A helical minibinder against a DUF3106 domain-containing protein

The target was a DUF3106 domain-containing protein from Synechococcaceae, with this sequence: MAPSILRSRAVLALAGVLVLSAGSGFSKPQKGGVGGPVVDALSRLTPAQRTEYLQGLRSMEETRSAERLQQLDQAQSCLSKAGSPTAVSACWKSLMAESQKSRVAQAQQHQALAQRFGLPEGGKKKQ

The starting design was a minibinder of 81 residues: SVFLEHYQLMNRIMDSYQAQMSSLKRQIDAVEEALENGEISAAEAKRQIQALKQQMAQLNQDFQDRLEREFDKFMARVAAQ

The predicted pose of the binder on its target:
Amino acid sequence: MAPSILRSRAVLALAGVLVLSAGSGFSKPQKGGVGGPVVDALSRLTPAQRTEYLQGLRSMEETRSAERLQQLDQAQSCLSKAGSPTAVSACWKSLMAESQKSRVAQAQQHQALAQRFGLPEGGKKKQ
Amino acid sequence: SVFLEHYQLMNRIMDSYQAQMSSLKRQIDAVEEALENGEISAAEAKRQIQALKQQMAQLNQDFQDRLEREFDKFMARVAAQ
């Protein structure tokens, strides 16, 4: 039995690091007030602050999209040289490593944006 | 292409996992806040957090298992080309 180290490590590393994505950084409103902690925090912002927050979210989505396209361009270049299933697997692992790196950075940016506007975050604050 | 289709599928799977995991983490935070505010006992908070952590462990295991299955399918499709 060949250890699935290559397959498992690549997959597990991505799973372990991608817990916090920008697209899922906010919970649905909780039943405790009218719309829960996120809605409460948004309600305390001025209209200008809400606009700024949403513009930040939009900017992060634009960055996420551009990075994914760049990663696919790099993967296409890799695949154009791949002559075996092993070479294709290596291209996949490289794409997943870059995707994971981007997801970590994007999650940190989303967390920083939420903190800037006093919005709830998943997990406890790290020191 | 097979590569692009698999990449798009994996992104959807990772996004779904992250949303579910973030929801469970927020629930743990809410239980801890309720304990700190005196709204529940220490024994009740411990029980609820243990259940949520067990759900997170199961979710992570299910996610790992799915990633392995989808990778095996992807490699089989690549080998058939």

The site lay mainly along the target's helices. At one end, target Leu72, Leu79, Trp92 and Leu95 formed a hydrophobic patch, and beside it Arg64, Arg68 and Arg103 formed a positively charged one. The binder's first helix ran across both, while its second helix reached target Pro85, Trp92 and residues near the target's amino terminus.

Every structure and every change in binding came from a model's prediction, and none was measured. Each variant was made by mutating the best binder so far, which we will call the reference, and was compared with it.

We begin with tyrosine 7 to valine, together with aspartate 29 to arginine. Predicted binding was far weaker. Binder Tyr7 had hydrogen bonded to target Gln71 and rested against Leu72 and Leu95, while binder Asp29 had hydrogen bonded to the backbone of target Gly123. The variant could not be placed reliably on the target, so there were no new contacts to inspect, and either mutation could have been responsible.

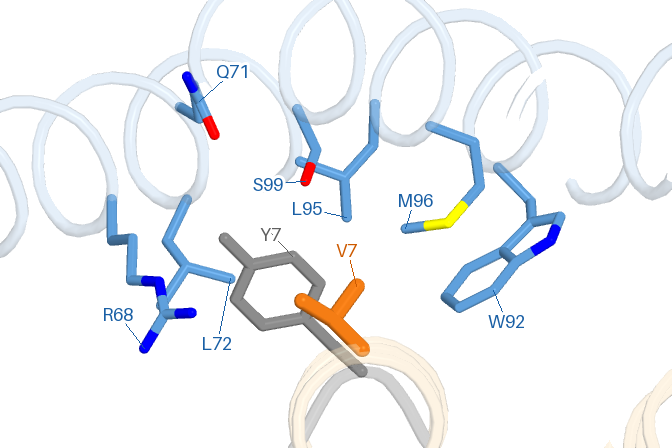
Tyrosine 7 to valine, laid onto the reference pose, with the old side chain in gray, the new one in orange and target residues including Gln71, Leu72 and Leu95 in blue. Only one of the repeated predictions is pictured each time, with dashes for its possible hydrogen bonds; the text follows the consensus of the predictions, so the two can differ.

Changing tyrosine 17 to glutamine and arginine 26 to glutamate left predicted binding about the same, and the reference stood. Binder position 17 lost its contact with target Val19, and position 26 traded a hydrogen bond to target Ser27 for contact with Gly122. The binder also shifted, bringing its Lys25 against target Gly123. The old contacts may have mattered little, or the new ones may have made up for them.

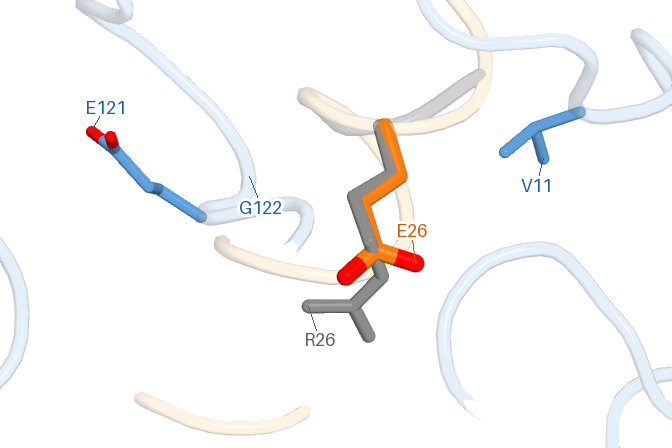
Arginine 26 to glutamate, with the old binder laid onto the new pose near target Val11, Glu121 and Gly122.

Next came leucine 4 to glutamine with glutamine 64 to serine, a pair the calculation strongly disfavored. Binder Leu4 had leaned on target Leu72, whereas binder Gln64, on the second helix, had only grazed target Val11, Leu12 and Ala15. No dependable pose emerged. A polar amide at the edge of the hydrophobic patch was a plausible cause, although the two mutations were not separated.

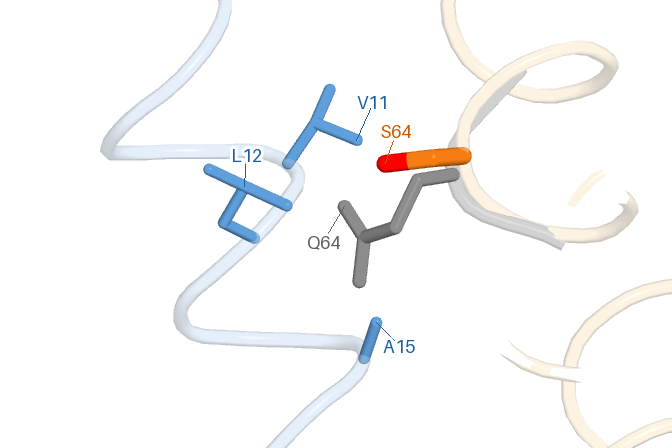
Glutamine 64 to serine, laid onto the reference pose beside target Val11, Leu12 and Ala15.

Tyrosine 7 to valine was then made alone, and predicted binding was again far weaker. The model found no convincing placement, so this mutation was enough to do the damage without any change at position 29. Valine is short and has no hydroxyl. It presumably could neither fill the space against target Leu72 and Leu95 nor replace the hydrogen bond to Gln71.

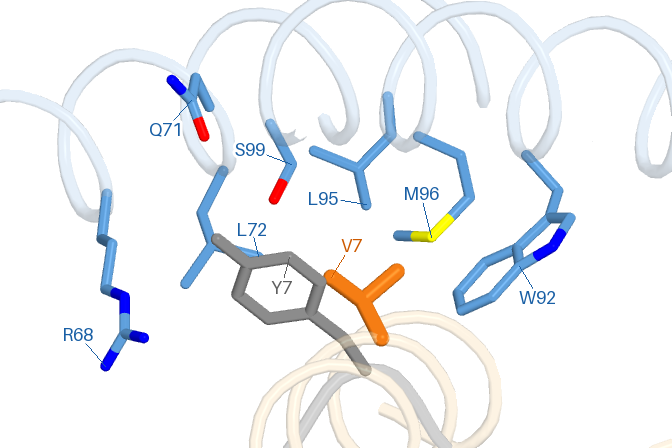
Tyrosine 7 to valine alone, laid onto the reference pose among target residues including Gln71, Leu72, Trp92 and Leu95.

Glutamine 18 to glutamate was strongly favored by the calculation. Binder Gln18, on the first helix, had touched target Leu18 and hydrogen bonded to target Arg103. The glutamate lay against that arginine and formed a salt bridge with it. The two side chains are nearly the same shape, so the likely benefit was the negative charge beside an arginine-rich surface. The pose also shifted, and binder Lys25 met target Gly123. This variant became the reference, carrying Glu18 forward.

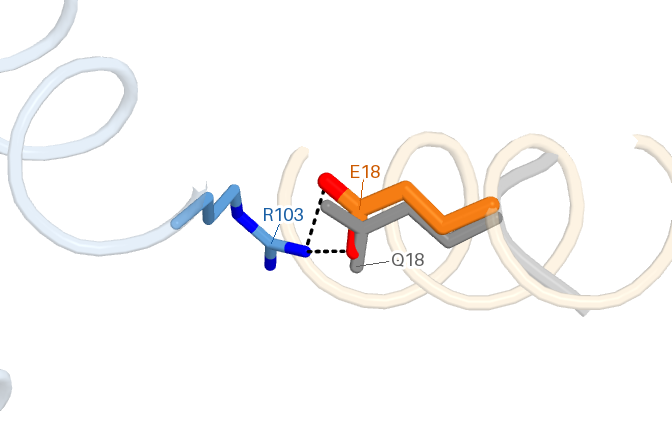
Glutamine 18 to glutamate, with the old binder laid onto the new pose beside target Arg103.

With arginine 26 to aspartate and aspartate 62 to asparagine, predicted binding was weaker. In the new reference, binder Arg26 had rested on target Pro120, but the shorter aspartate found no lasting partner. As the binder moved, its Lys25 also lost a contact with target Gly122. Position 62 had no steady contact before or after, which pointed toward position 26 without proving it responsible.

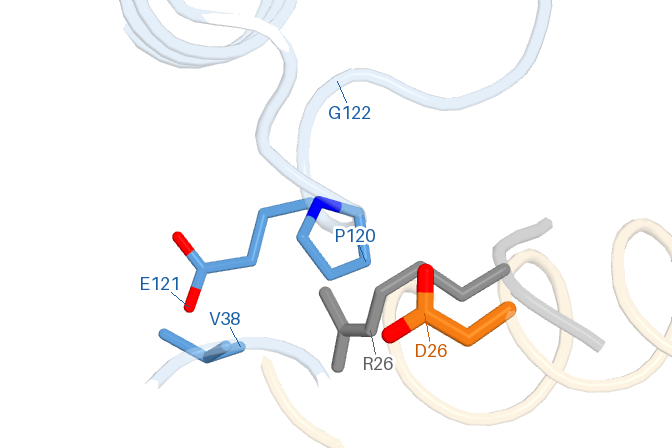
Arginine 26 to aspartate, with target Val38, Pro120, Glu121 and Gly122.

Mutating glutamate 18 to tryptophan made predicted binding much weaker. It removed the salt bridge to target Arg103 and left no trustworthy pose. Of the three residues seen at this position, the acid ranked highest, the neutral amide next and the bulky aromatic lowest. That order suggested a need for a compact, negatively charged partner for the arginine.

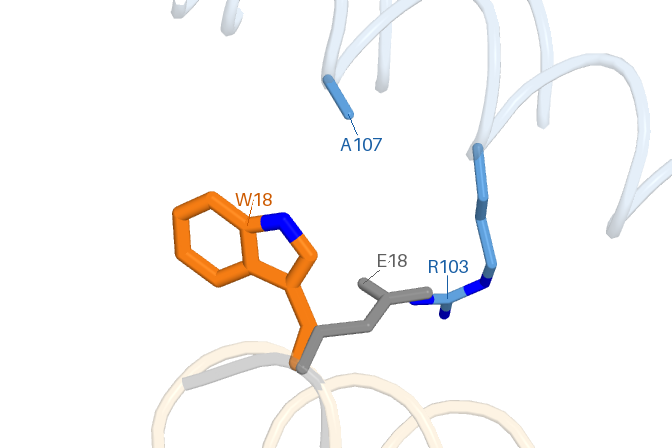
Glutamate 18 to tryptophan, laid onto the reference pose beside target Arg103 and Ala107.

Arginine 26 to aspartate returned, now with alanine 30 to aspartate, and the variant was disfavored. Binder Arg26 had contacted target Pro120, and binder Ala30 had just brushed target Pro37. In the shifted pose both aspartates lay against target Lys28, though without a salt bridge, and binder Met75 lost its contact with target Pro85. The added acids may have drawn the binder into a position that cost it packing elsewhere.

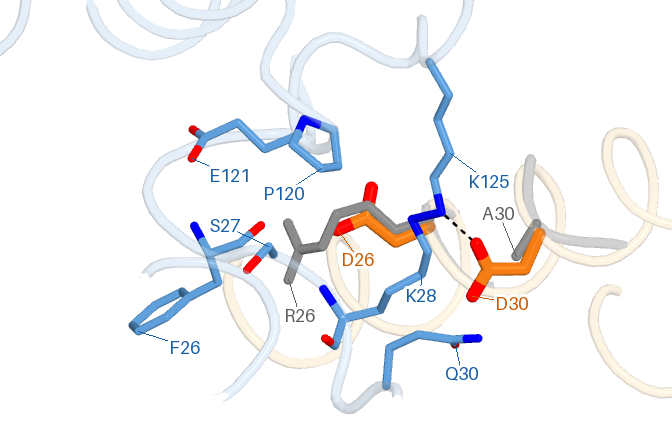
Arginine 26 and alanine 30 to aspartate, with the old binder laid onto the new pose near target residues including Phe26, Lys28 and Pro120.

The next variant combined histidine 6 to leucine with glutamine 58 to tryptophan. Its predicted binding was weaker. The leucine sat against target Trp92 as the histidine had, and position 58 had no stable contact in either form. The pose shifted, and binder Met10, Met14 and Phe71 picked up target Met96, Gln100 and Ser89, respectively. Meanwhile binder Leu4, Tyr7 and Phe74 let go of target Leu72, Met96 and Trp92. This mixed exchange did not clearly explain the result.

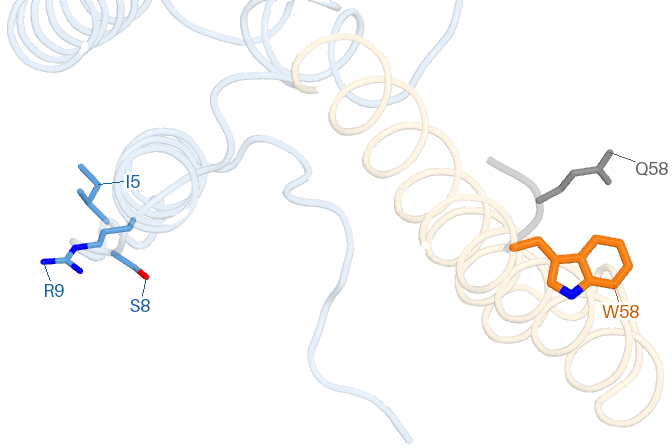
Glutamine 58 to tryptophan, with target Ile5, Ser8 and Arg9.

Phenylalanine 3 to methionine, paired with glutamate 32 to glycine, was heavily disfavored. Binder Phe3 had nestled among target Ala75, Leu79, Trp92 and Leu95, while binder Glu32 had no persistent partner in the reference. The variant's placement was too uncertain to read. A flexible methionine may have filled that hollow less well than a flat ring, and glycine may have loosened the first helix. Either or both could have contributed.

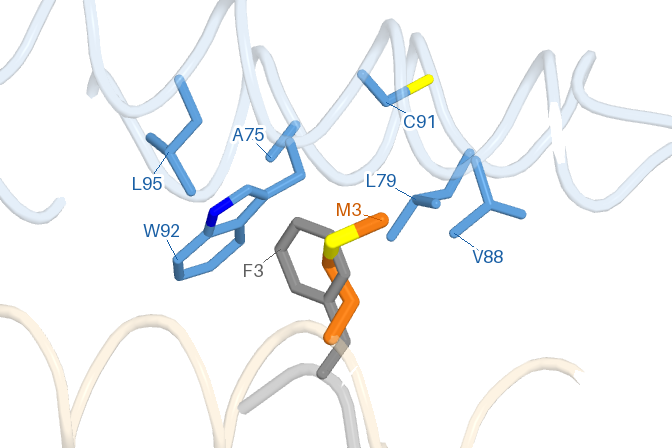
Phenylalanine 3 to methionine, laid onto the reference pose among target residues including Ala75, Leu79, Trp92 and Leu95.

Leucine 4 to isoleucine made little difference to predicted binding and was not kept. The pose shifted, and the isoleucine only skimmed target Leu72, where the leucine had packed against it. Close contact here therefore seemed dispensable, at least while the side chain stayed hydrophobic.

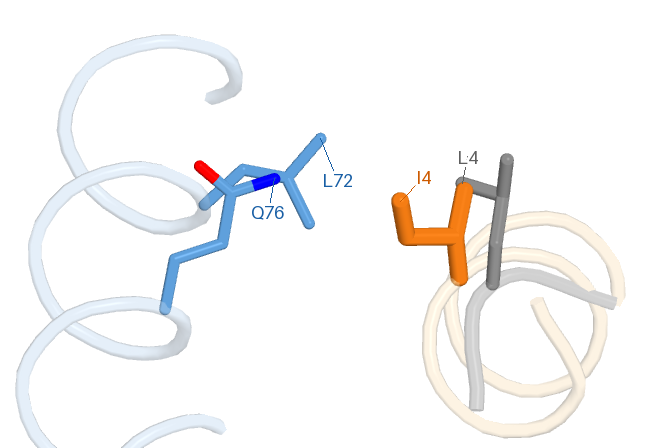
Leucine 4 to isoleucine, with target Leu72 and Gln76.

For histidine 6 to isoleucine with aspartate 15 to glutamine, predicted binding fell sharply. Binder His6 had lain against target Trp92, and binder Asp15 had formed salt bridges with target Arg68 and Arg103. The model could not settle on a pose for the variant. Losing an acid beside those arginines was a reasonable explanation, in keeping with position 18, but the isoleucine may have shared the blame.

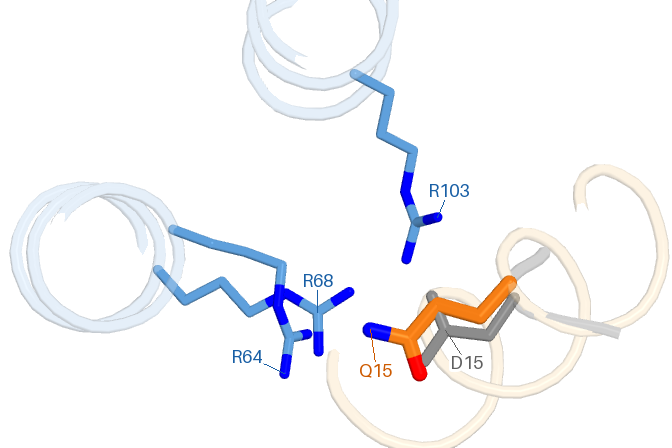
Aspartate 15 to glutamine, laid onto the reference pose beside target Arg64, Arg68 and Arg103.

Then came methionine 10 to tryptophan with alanine 79 to lysine, and predicted binding was stronger. Binder Met10 had touched target Trp92. The tryptophan kept that contact and extended to target Met96, Ser99 and Arg103, its broad ring spanning the stretch between the hydrophobic and charged patches. Binder Lys79 reached target Pro85, where alanine had made no steady contact, and in the adjusted pose binder Asn11 hydrogen bonded to target Arg68. The ring's wider coverage was an appealing explanation, but neither mutation was tested alone. Both entered the reference.

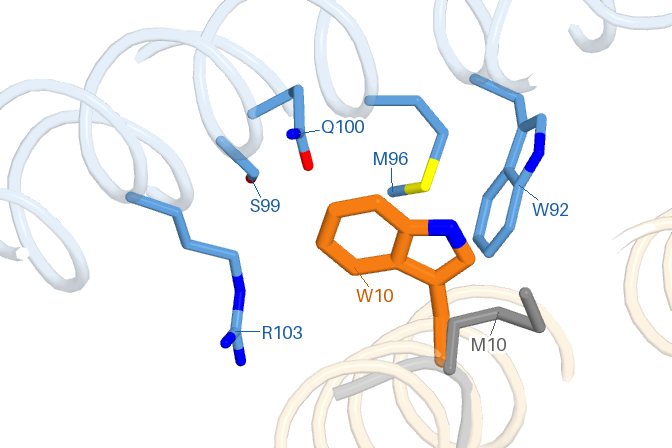
Methionine 10 to tryptophan, with the old binder laid onto the new pose near target Trp92, Met96, Ser99, Gln100 and Arg103.

On the second helix, phenylalanine 63 to threonine and glutamine 64 to lysine were together favored by the calculation. In the reference, binder Phe63 had lacked a steady contact and Gln64 had scarcely reached target Leu12. Now both new residues met target Leu14, and the lysine also met Ile5, perhaps through its long hydrocarbon stem. With the shift in pose, binder Met14 and Tyr17 joined them on target Leu14, binder Phe3 gained target Val88, and binder Leu4 left target Leu72. A closer fit around the target's amino-terminal region may have helped. The pair was carried forward in the new reference.

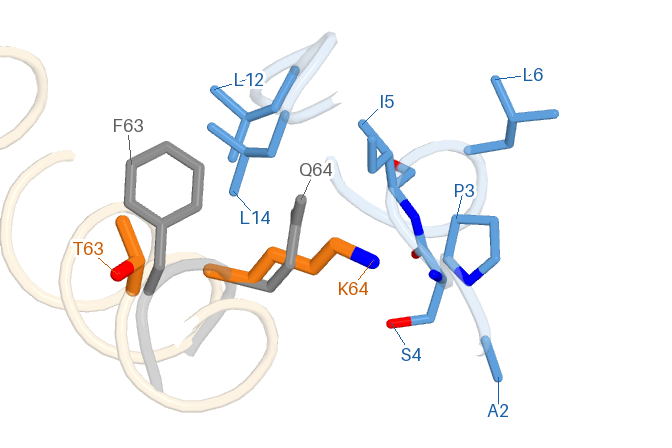
Glutamine 64 to lysine and phenylalanine 63 to threonine, with target residues including Ile5, Leu12 and Leu14.

Serine 23 to arginine with lysine 64 to arginine was neither favored nor disfavored, so the reference stayed. Binder position 23 made no lasting contact either way, and Arg64 gave up the lysine's contacts with target Ile5 and Leu14. Binder Met14, Tyr17 and Thr63 also moved off target Leu14, while binder Leu4 regained target Leu72. That so much could change at no clear cost cast doubt on the packing around Leu14 as the reason for the previous gain.

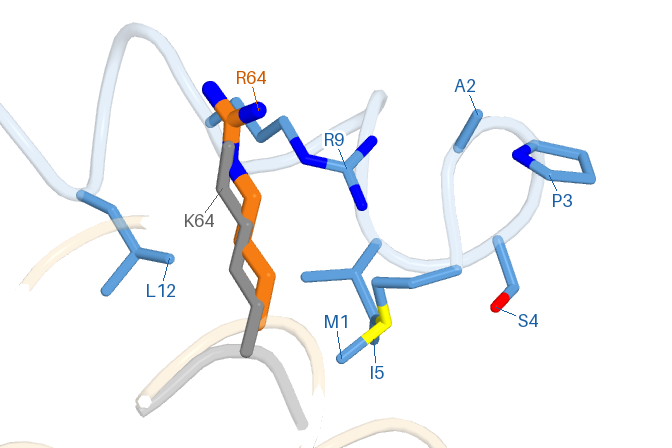
Lysine 64 to arginine, with target residues including Ile5, Arg9 and Leu12.

Histidine 6 to arginine with glutamate 33 to lysine gave weaker predicted binding. The arginine still touched target Trp92, and position 33 had no steady partner before or after. The pose moved, taking binder Thr63 and Lys64 off target Leu14, while binder Leu4 gained target Leu72 and binder Tyr7 gained target Met96 and a hydrogen bond to Gln71. These contacts offered no clear cause, though added positive charge may have been unwelcome near an already positive site.

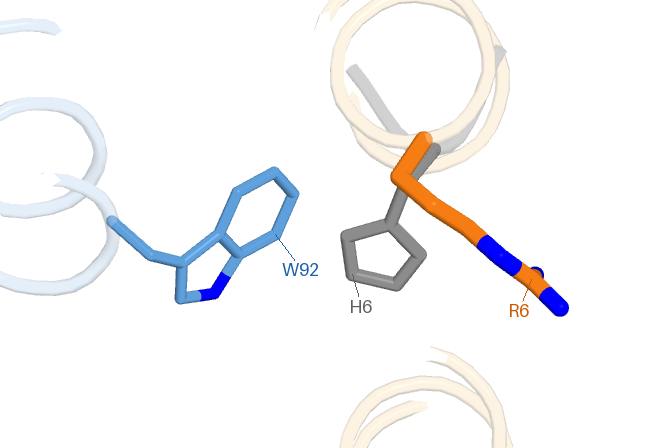
Histidine 6 to arginine, beside target Trp92.

The best design overall thus carried glutamine 18 to glutamate, methionine 10 to tryptophan, alanine 79 to lysine, phenylalanine 63 to threonine and glutamine 64 to lysine. Its predicted binding was far stronger than that of the start, and its interface was modelled with confidence.

Its sequence was: SVFLEHYQLWNRIMDSYEAQMSSLKRQIDAVEEALENGEISAAEAKRQIQALKQQMAQLNQDTKDRLEREFDKFMARVKAQ

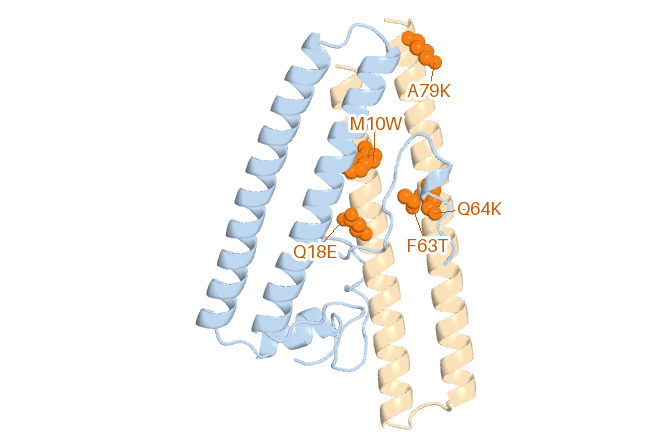
The whole final complex, with the target in pale blue, the binder in pale orange and the side chains that differ from the start as orange spheres.

So what did this target want from a binder? The predictions favored a first helix that matched both patches. Aromatic rings at binder positions 3, 7 and 10 covered the surface around target Trp92 and Leu95, and acids at binder positions 15 and 18 paired with the target's arginines, above all Arg103. The evidence was cleanest for Tyr7 and Glu18, whose positions were each mutated alone. On the second helix, Phe71, Phe74, Met75 and Val78 supplied hydrophobic packing from target Pro85 to Trp92, while binder Thr63, Lys64 and Lys79 were favored as parts of pairs. Position 4 tolerated isoleucine, and position 64 tolerated arginine.

The predictions argued against a small valine at position 7 or a bulky, uncharged ring at 18. Less directly, since those mutations came in pairs, they also argued against replacing Phe3 or His6, neutralizing Asp15, or putting aspartate at 26. Overall, they favored aromatic side chains over the hydrophobic patch and negative charge facing the arginines.